# Side-chain replacements in a nanobody against an acyl carrier protein

The starting design is a nanobody (VHH) modelled with its CDR2 and CDR3 loops against a largely helical face of the acyl carrier protein from Desulfitobacterium hafniense.

Target sequence: MSVFDKVKSIVVDQLGVEEDEITLETTFADLNADSLDIVELIMALEEEFDLDIPDEDAEKIRNVGDAVNYIKENQ

Starting design: QVQLVESGGGVVQPGRSLRLSCAASGFISSIKAMGWYRQAPGKQRELVASIYKILGVTNYADSVKGRFTISRDNSKNTMYLQMNSLKPEDTAVYYCATITRLTRRYLEPDHWGQGTQVTVSS

Modelled complex:
Amino acid sequence: MSVFDKVKSIVVDQLGVEEDEITLETTFADLNADSLDIVELIMALEEEFDLDIPDEDAEKIRNVGDAVNYIKENQ
Amino acid sequence: QVQLVESGGGVVQPGRSLRLSCAASGFISSIKAMGWYRQAPGKQRELVASIYKILGVTNYADSVKGRFTISRDNSKNTMYLQMNSLKPEDTAVYYCATITRLTRRYLEPDHWGQGTQVTVSS
């Protein structure tokens, strides 16, 4: 599975959205994610990819592409 | 390896306030979230409020929004629940809980305190 495929699966599960609406440009705001949704998404990404994402970096993850790029750069 | 100690419970009249404390010790660096749960007699334990390590986000049960406030003092490794405008329906044993690991079933507490009784009598 690609990093994008895994991130997409997590977004679908956490936000209850359709898989075919998710691209690298899709923002979490477009998916109506609130602050709790974002924190839970980041925690799920940490668990899936065995990462520890500091608050400074978490604040910069605003769309699916940001998440994918962060994971690729920190694996 | 995390130990949790609650305090601040008691018996109060409706409309009054209480402040619960939860002191954490042990491997506290592993804590990803903390929360307060409550259990009334014959009822299931329910989430009251939680606070997350990442970005300090808080969450509240609908029944307590606007009346209860969760906060954390990292210098003392202590979480608080300020409970205002208490109602008889708030009567329960209140438990402090932490999440130190994600078990693929997201946000399941893994450490619990002994509980502190809150009784709101009319």
């Amino acid at each position: 599975m690609s990093v994008f495929d895994k991130v997409k699966s997590i977004v679908v599960d956490q936000l209850g959205v359709e898989e075919d609406e998710i691209t690298l440009e899709t923002t979490f705001a477009d998916l109506n994610a609130d602050s709790l949704d974002i924190v839970e998404l980041i925690m799920a990404l940490e668990e899936e990819f065995d990462l520890d994402i500091p608050d400074e970096d978490a604040e910069k993850i605003r769309n699916v592409g940001d998440a994918v790029n962060y994971i690729k750069e920190n694996q | 390896q995390v130990q949790l100690v609650e305090s601040g419970g008691g018996v109060v009249q409706p409309g009054r306030s209480l402040r619960l404390s939860c002191a954490a010790s042990g491997f506290i660096s592993s804590i990803k979230a903390m929360g307060w749960y409550r259990q009334a007699p014959g009822k299931q334990r329910e989430l009251v409020a939680s606070i997350y390590k990442i970005l300090g986000v808080t969450n509240y049960a609908d029944s307590v929004k606007g009346r209860f406030t969760i906060s954390r003092d990292n210098s003392k490794n202590t979480m608080y629940l300020q409970m205002n405008s208490l109602k008889p329906e708030d009567t329960a044993v209140y438990y402090c809980a932490t999440i130190t690991r994600l078990t693929r079933r997201y946000l399941e507490p893994d450490h619990w305190g002994q509980g502190t009784q809150v009784t709101v009598s009319s």

Numbering runs sequentially along each chain, without an antibody scheme. In CDR2, binder Tyr52 lies across target Leu36, Val39 and Met43 and hydrogen-bonds to Glu40. Binder Ile54 meets target Ile42, binder Leu55 reaches target Asp55 and Glu59, and binder Val57 covers target Ser35, Leu36 and Val39. Binder Lys32 (CDR1) and Leu102 (CDR3) also touch target Met43, while binder Tyr106 and Leu107 (CDR3) rest against target Glu40.

All structures, and the effect of every replacement, are inferred from computation rather than measured.

Trial 1. The CDR2 pair p.Lys53Asn + p.Leu55Ser is expected to reduce affinity. Binder Lys53 only grazes target Asp55, whereas Leu55 lies against target Asp55 and Glu59. The variant has no reliable pose. Serine may offer too little surface in place of leucine, but the two effects cannot be separated.

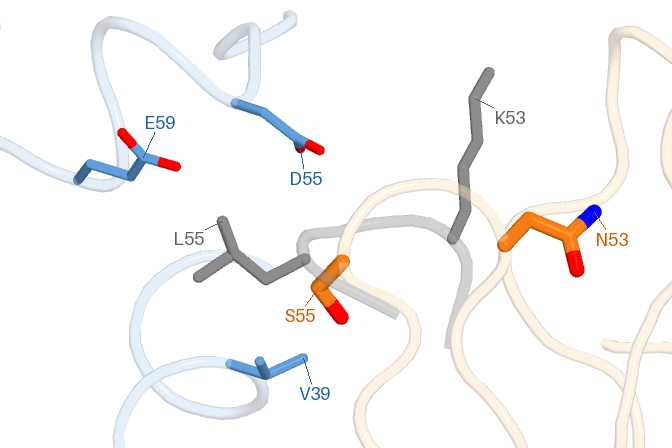
Binder p.Lys53Asn + p.Leu55Ser overlaid on the earlier pose, with old side chains gray, new ones orange, and target Val39, Asp55 and Glu59 blue. The close-ups each come from a single predicted structure, whose polar contacts are dashed; some don't hold up in repeat predictions, and the text doesn't count them.

Trial 2. With p.Ile54Phe, predicted affinity decreases. Binder Ile54 makes a nonpolar contact with target Ile42, and the phenylalanine variant cannot be placed with confidence. Since both side chains are hydrophobic, the ring's size or shape is the likelier difficulty.

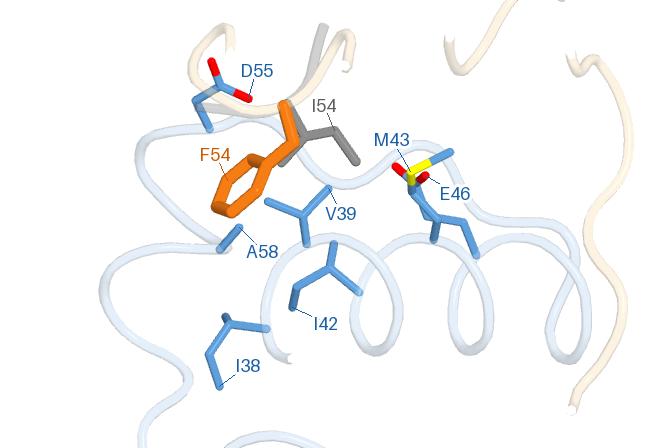
Binder p.Ile54Phe with target Val39, Ile42, Met43 and neighbouring residues.

Trial 3. The combination p.Tyr52Phe + p.Leu102Val is predicted to strengthen binding. Binder Phe52 gives up the hydrogen bond to target Glu40 but keeps its ring on Leu36, Val39 and Met43. Binder Val102 retains the contact with target Met43 and adds Glu40. Elsewhere in CDR3, Arg105 gains salt bridges to target Asp34 and Asp37 and touches Leu36, suggesting that the loop settles differently. Neither replacement can be credited alone, and both are carried forward.

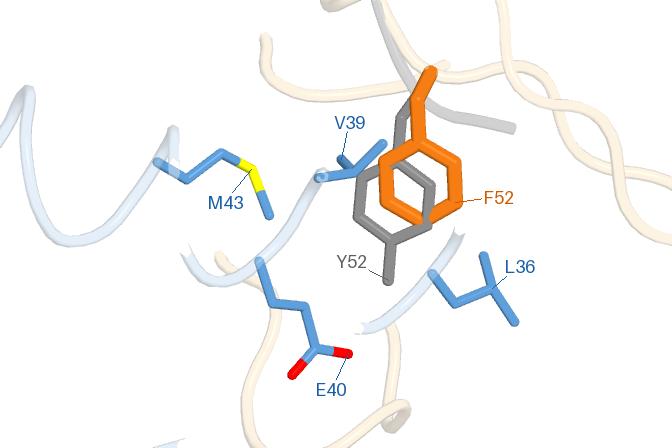
Binder p.Tyr52Phe beside target Leu36, Val39, Glu40 and Met43.

Trial 4. After p.Phe52Gly + p.Arg104Phe, predicted affinity decreases sharply. Glycine removes the ring covering target Leu36, Val39 and Met43, while phenylalanine replaces an arginine that hydrogen-bonds to the backbone of target Asp13. No dependable pose emerges, and either loss could be responsible.

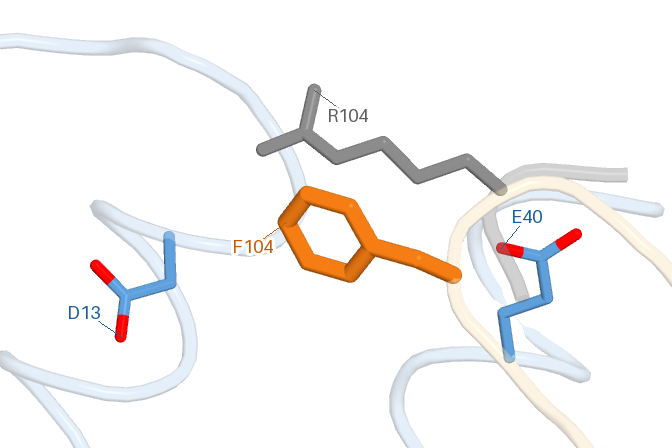
Binder p.Arg104Phe overlaid on the earlier pose, with target Asp13 and Glu40.

Trial 5. The replacement p.Ile54Tyr is predicted to weaken binding. Binder Ile54 touches target Ile42 and Met43. Tyrosine keeps these contacts, extends to target Val39, Glu46, Asp55 and Ala58, and hydrogen-bonds to Glu46 and the target Ile53 backbone. Binder Lys53 also gains a salt bridge to target Asp52. These richer contacts do not explain the result, although it agrees with trial 2 in disfavoring a ring here.

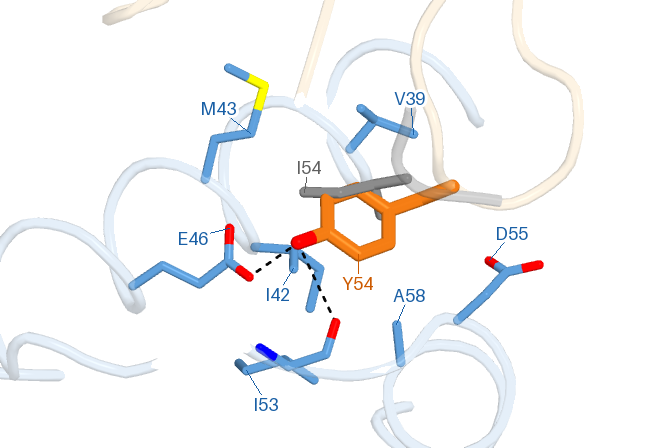
Binder p.Ile54Tyr among target residues including Ile42, Met43, Glu46 and Ile53.

Trial 6. Together, p.Leu55His + p.Arg105Gly are expected to reduce affinity greatly. Histidine puts a polar ring where leucine meets target Asp55, Ala58 and Glu59, and glycine removes the charge paired with target Asp34 and Asp37. Both could plausibly contribute, but the variant's placement is too uncertain to tell.

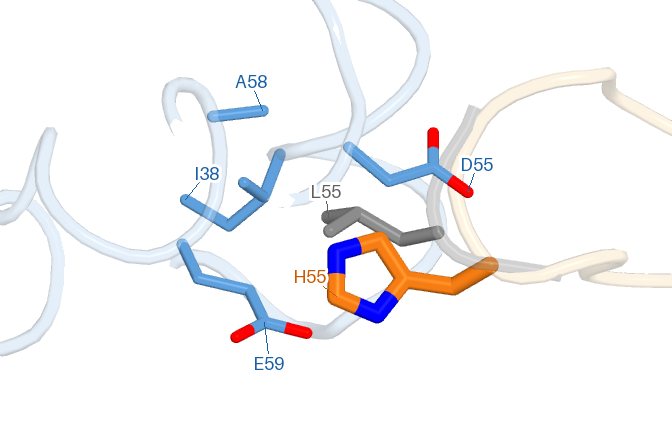
Binder p.Leu55His near target Ile38, Asp55, Ala58 and Glu59.

Trial 7. For p.Leu55Ser + p.Arg104Lys, predicted affinity decreases steeply. Lysine preserves the charge of binder Arg104 but may not reproduce its hydrogen bond to the target Asp13 backbone. Serine removes much of the side chain facing target Asp55, Ala58 and Glu59. There is no reliable pose, but the parallel with trial 1 casts suspicion on serine.

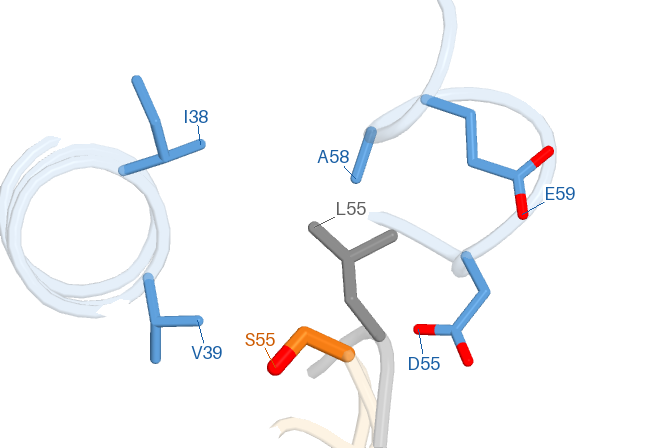
Binder p.Leu55Ser superimposed on the earlier pose, near target Asp55, Ala58 and Glu59.

Trial 8. The pair p.Ile54Arg + p.Arg105His is predicted to weaken binding markedly. Arginine brings a charge to the position facing nonpolar target Ile42 and Met43, while the shorter, mostly neutral histidine is less able to pair with target Asp34 and Asp37. Both explanations are tentative because the variant cannot be positioned reliably.

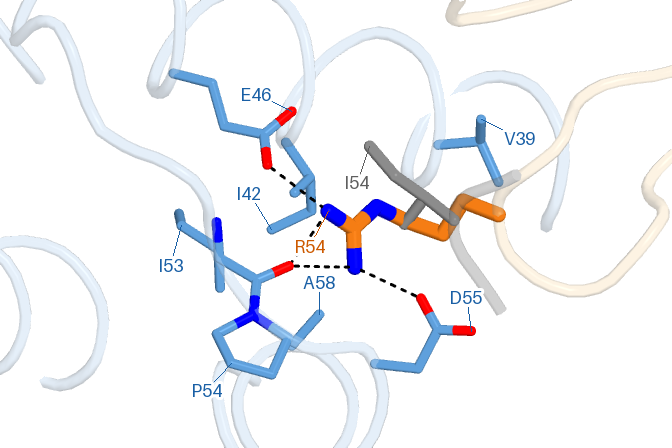
Binder p.Ile54Arg with target Val39, Ile42, Glu46 and nearby residues.

Trial 9. With p.Asn59Thr + p.Arg105Asn, predicted affinity decreases. Binder Thr59 rests on target Leu36, which asparagine only brushes. Binder Asn105, however, loses the arginine's salt bridges to target Asp34 and Asp37, its contact with Leu36 and its backbone hydrogen bond to Glu40. These losses may outweigh the added packing.

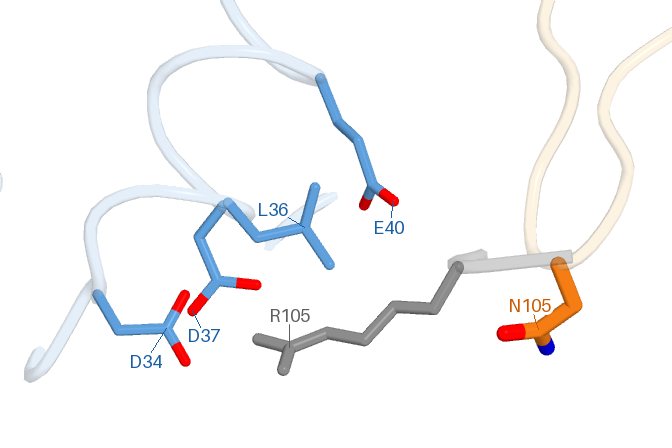
Binder p.Arg105Asn with target Asp34, Leu36, Asp37 and Glu40.

Trial 10. The CDR2 pair p.Leu55Phe + p.Val57Leu is expected to enhance affinity. Binder Phe55 keeps the contacts with target Asp55, Ala58 and Glu59, including the backbone hydrogen bond to Asp55, and also reaches Val39. Binder Leu57 adds target Leu36 to Ser35 and Val39, and binder Ile54 now touches target Val39 too. The larger side chains appear jointly to cover this hydrophobic patch more fully, and both join the best design so far.

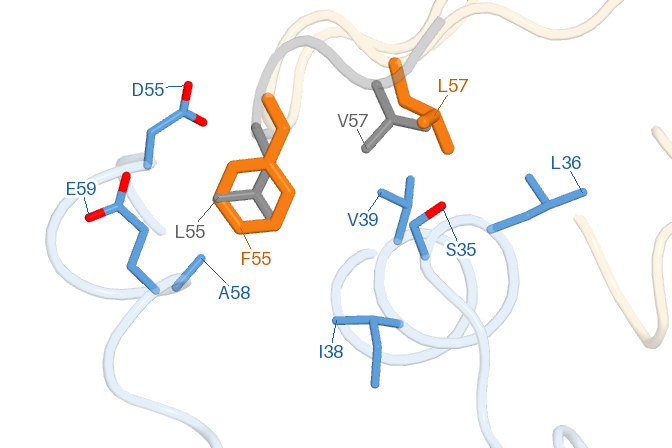
Binder p.Leu55Phe + p.Val57Leu against target Ser35, Leu36, Val39, Asp55, Ala58 and Glu59.

Trial 11. With p.Arg105Lys, predicted affinity increases. In the design from trial 10, binder Arg105 no longer holds any stable target contact, so its earlier salt bridges are not at stake. Lysine keeps the positive charge and only skims target Asp13 and Gln14, too little to explain the gain. The replacement is carried forward.

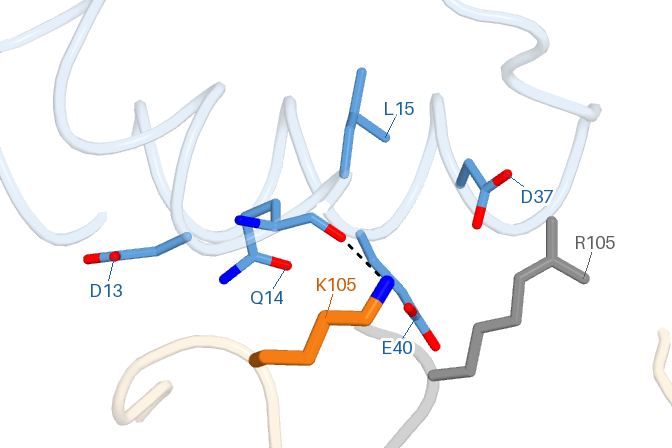
Binder p.Arg105Lys, with the old binder overlaid on the new pose, near target Asp13, Gln14, Asp37 and Glu40.

Trial 12. The combination p.Lys53Gln + p.Phe55Tyr is predicted to weaken binding greatly. In the best design so far, binder Lys53 forms a salt bridge with target Asp52, which neutral glutamine cannot preserve. Tyrosine adds a polar hydroxyl to the ring lying against target Val39 and Ala58. No trustworthy pose is available to apportion the loss.

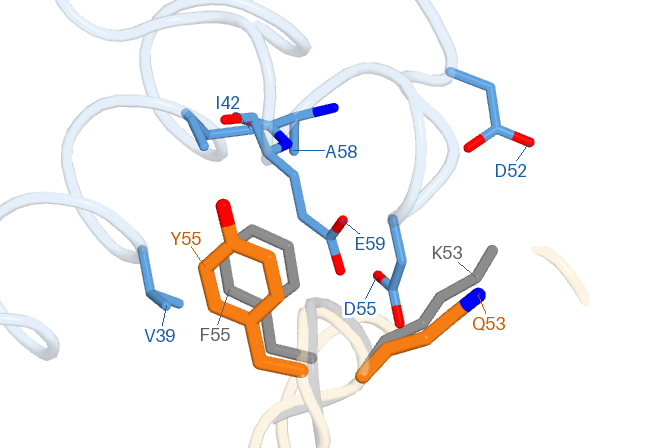
Binder p.Lys53Gln + p.Phe55Tyr near target Val39, Asp52, Asp55 and Ala58.

Trial 13. Introducing p.Phe55Trp + p.Leu57Ile is expected to reduce affinity substantially. Binder Trp55 reaches target Ile38 but loses both the packing and the backbone hydrogen bond with Asp55, while binder Ile57 loses target Leu36. Binder Ile54 and Val102 also part from target Met43 and Glu47, respectively, although binder Lys32 gains a salt bridge to target Asp52. The bulkier ring, the altered branching or both may shift the interface.

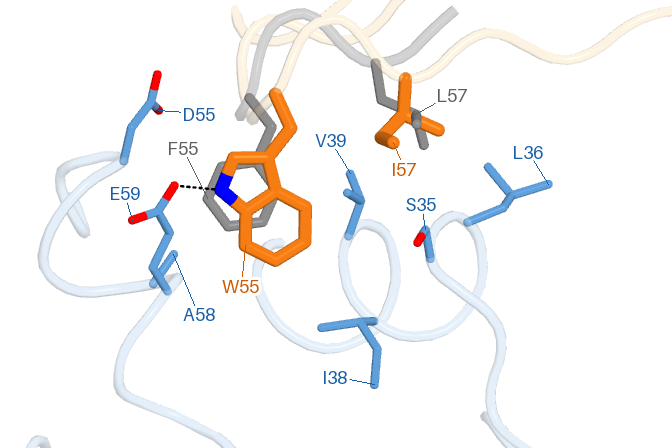
Binder p.Phe55Trp + p.Leu57Ile beside target Leu36, Ile38, Val39 and Asp55.

Trial 14. After p.Lys53Arg + p.Phe55Leu, predicted affinity decreases sharply. Binder Arg53 pairs with target Glu46 instead of Asp52. Binder Leu55 keeps target Asp55 and Glu59 but does not reach Val39 or Ala58. Lost nonpolar contact is a plausible cause, though the redirected salt bridge may also matter.

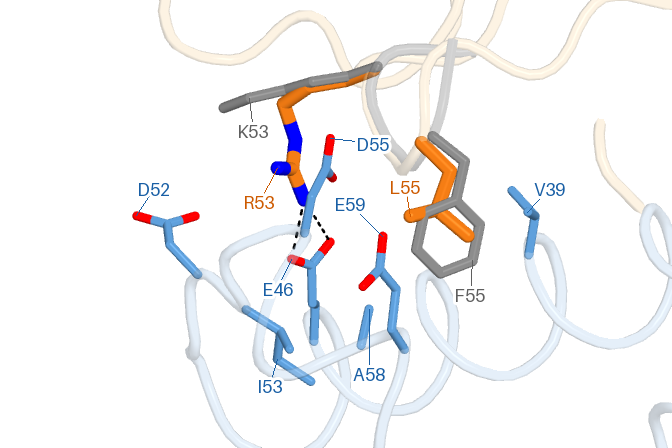
Binder p.Lys53Arg + p.Phe55Leu with target Val39, Glu46, Asp52, Asp55 and Ala58.

Trial 15. The pair p.Phe55Arg + p.Arg104Asn is predicted to weaken binding severely. A flexible, charged side chain replaces the ring on target Val39 and Ala58. Asparagine also removes the charge of binder Arg104, which by now has a salt bridge to target Asp13 and a backbone hydrogen bond to Gln14. The variant has no dependable pose, and either change could account for this.

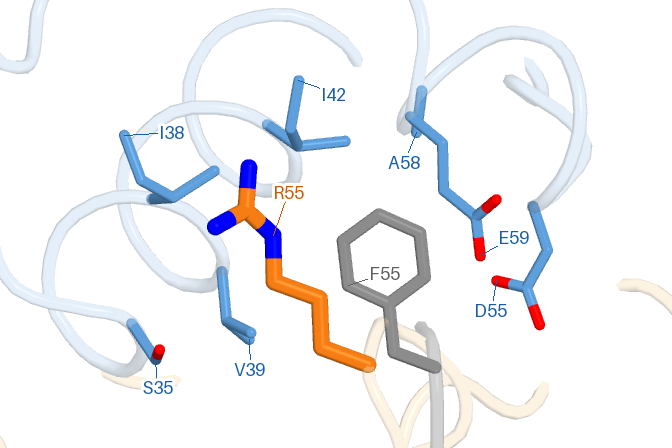
Binder p.Phe55Arg among target residues including Val39, Asp55, Ala58 and Glu59.

Trial 16. The reversion p.Phe52Tyr leaves predicted affinity essentially unchanged. Either ring covers target Leu36, Val39 and Met43, and tyrosine restores the hydrogen bond to target Glu40. That bond may only repay the cost of taking the polar groups out of water. The best design so far keeps Phe52.

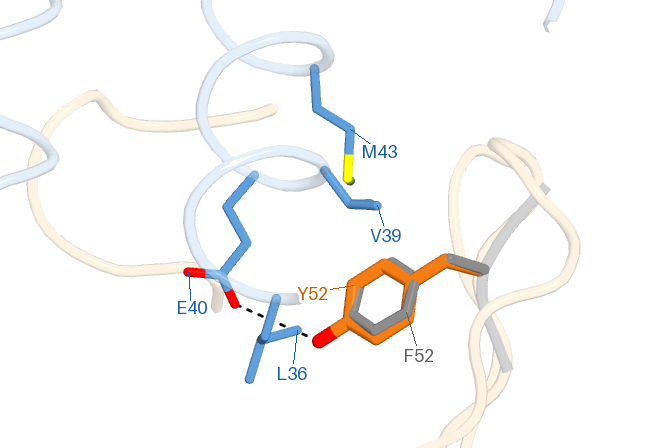
Binder p.Phe52Tyr beside target Leu36, Val39, Glu40 and Met43.

Trial 17. On its own, p.Phe55Tyr is expected to reduce affinity greatly. Binder Phe55 sits among target Val39, Asp55, Ala58 and Glu59, and adding a hydroxyl leaves no reliable pose. Unlike the site around binder position 52, this one may lack room or a suitable partner for that group. This replacement could by itself account for trial 12.

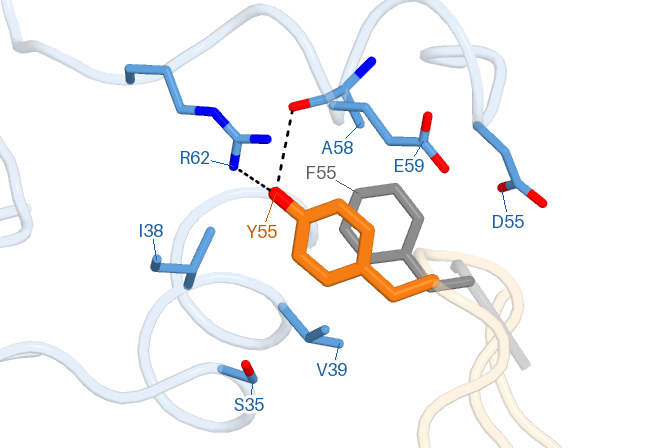
Binder p.Phe55Tyr near target Val39, Asp55, Ala58, Glu59 and Arg62.

Trial 18. With p.Pro109Ala, predicted affinity decreases markedly. Neither residue makes lasting contact with the target, yet binder Val102 loses target Met43 and Glu47. Binder Lys32 gains a salt bridge to target Asp52, and binder Arg101 meets target Ala44. Because proline restricts the backbone, it may hold CDR3 in the shape that presents Val102.

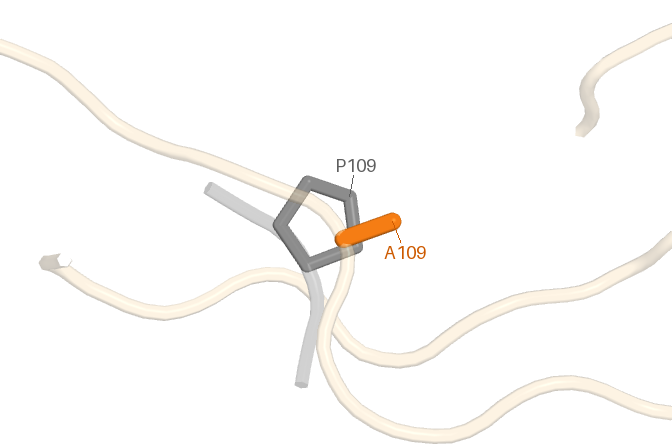
Binder p.Pro109Ala, with no target residue close enough to be drawn.

The best design overall comes from trial 11 and carries p.Tyr52Phe + p.Leu55Phe + p.Val57Leu + p.Leu102Val + p.Arg105Lys. Its predicted affinity is far higher than that of the starting design, and its interface is modelled with moderate confidence.

Final design: QVQLVESGGGVVQPGRSLRLSCAASGFISSIKAMGWYRQAPGKQRELVASIFKIFGLTNYADSVKGRFTISRDNSKNTMYLQMNSLKPEDTAVYYCATITRVTRKYLEPDHWGQGTQVTVSS

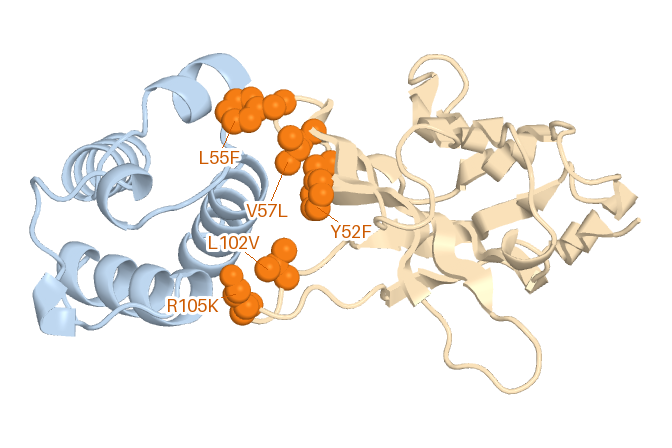
The final complex, with the target pale blue, the binder pale orange and side chains that differ from the start as orange spheres.

For this target, the predictions favor a closely fitted hydrophobic CDR2 over target Leu36, Val39, Ile42, Met43 and Ala58. Binder position 52 accepts phenylalanine or tyrosine, whereas position 54 prefers isoleucine to either ring. Phenylalanine at 55 with leucine at 57 is the best combination tried. Tyrosine at 55 is strongly disfavored, and serine, histidine, arginine and tryptophan also fare poorly there, though only tested alongside other replacements.

Around this core, the favored design pairs binder Lys32, Lys53 and Arg104 with target Glu46, Asp52 and Asp13, respectively. Its CDR3 sets Val102 and Leu107 against target Met43, does better with lysine than arginine at 105, and retains Pro109 even without a steady target contact. The predictions thus favor keeping positive charges at the acidic rim and the proline in CDR3, while avoiding charge or further bulk at binder positions 54 and 55.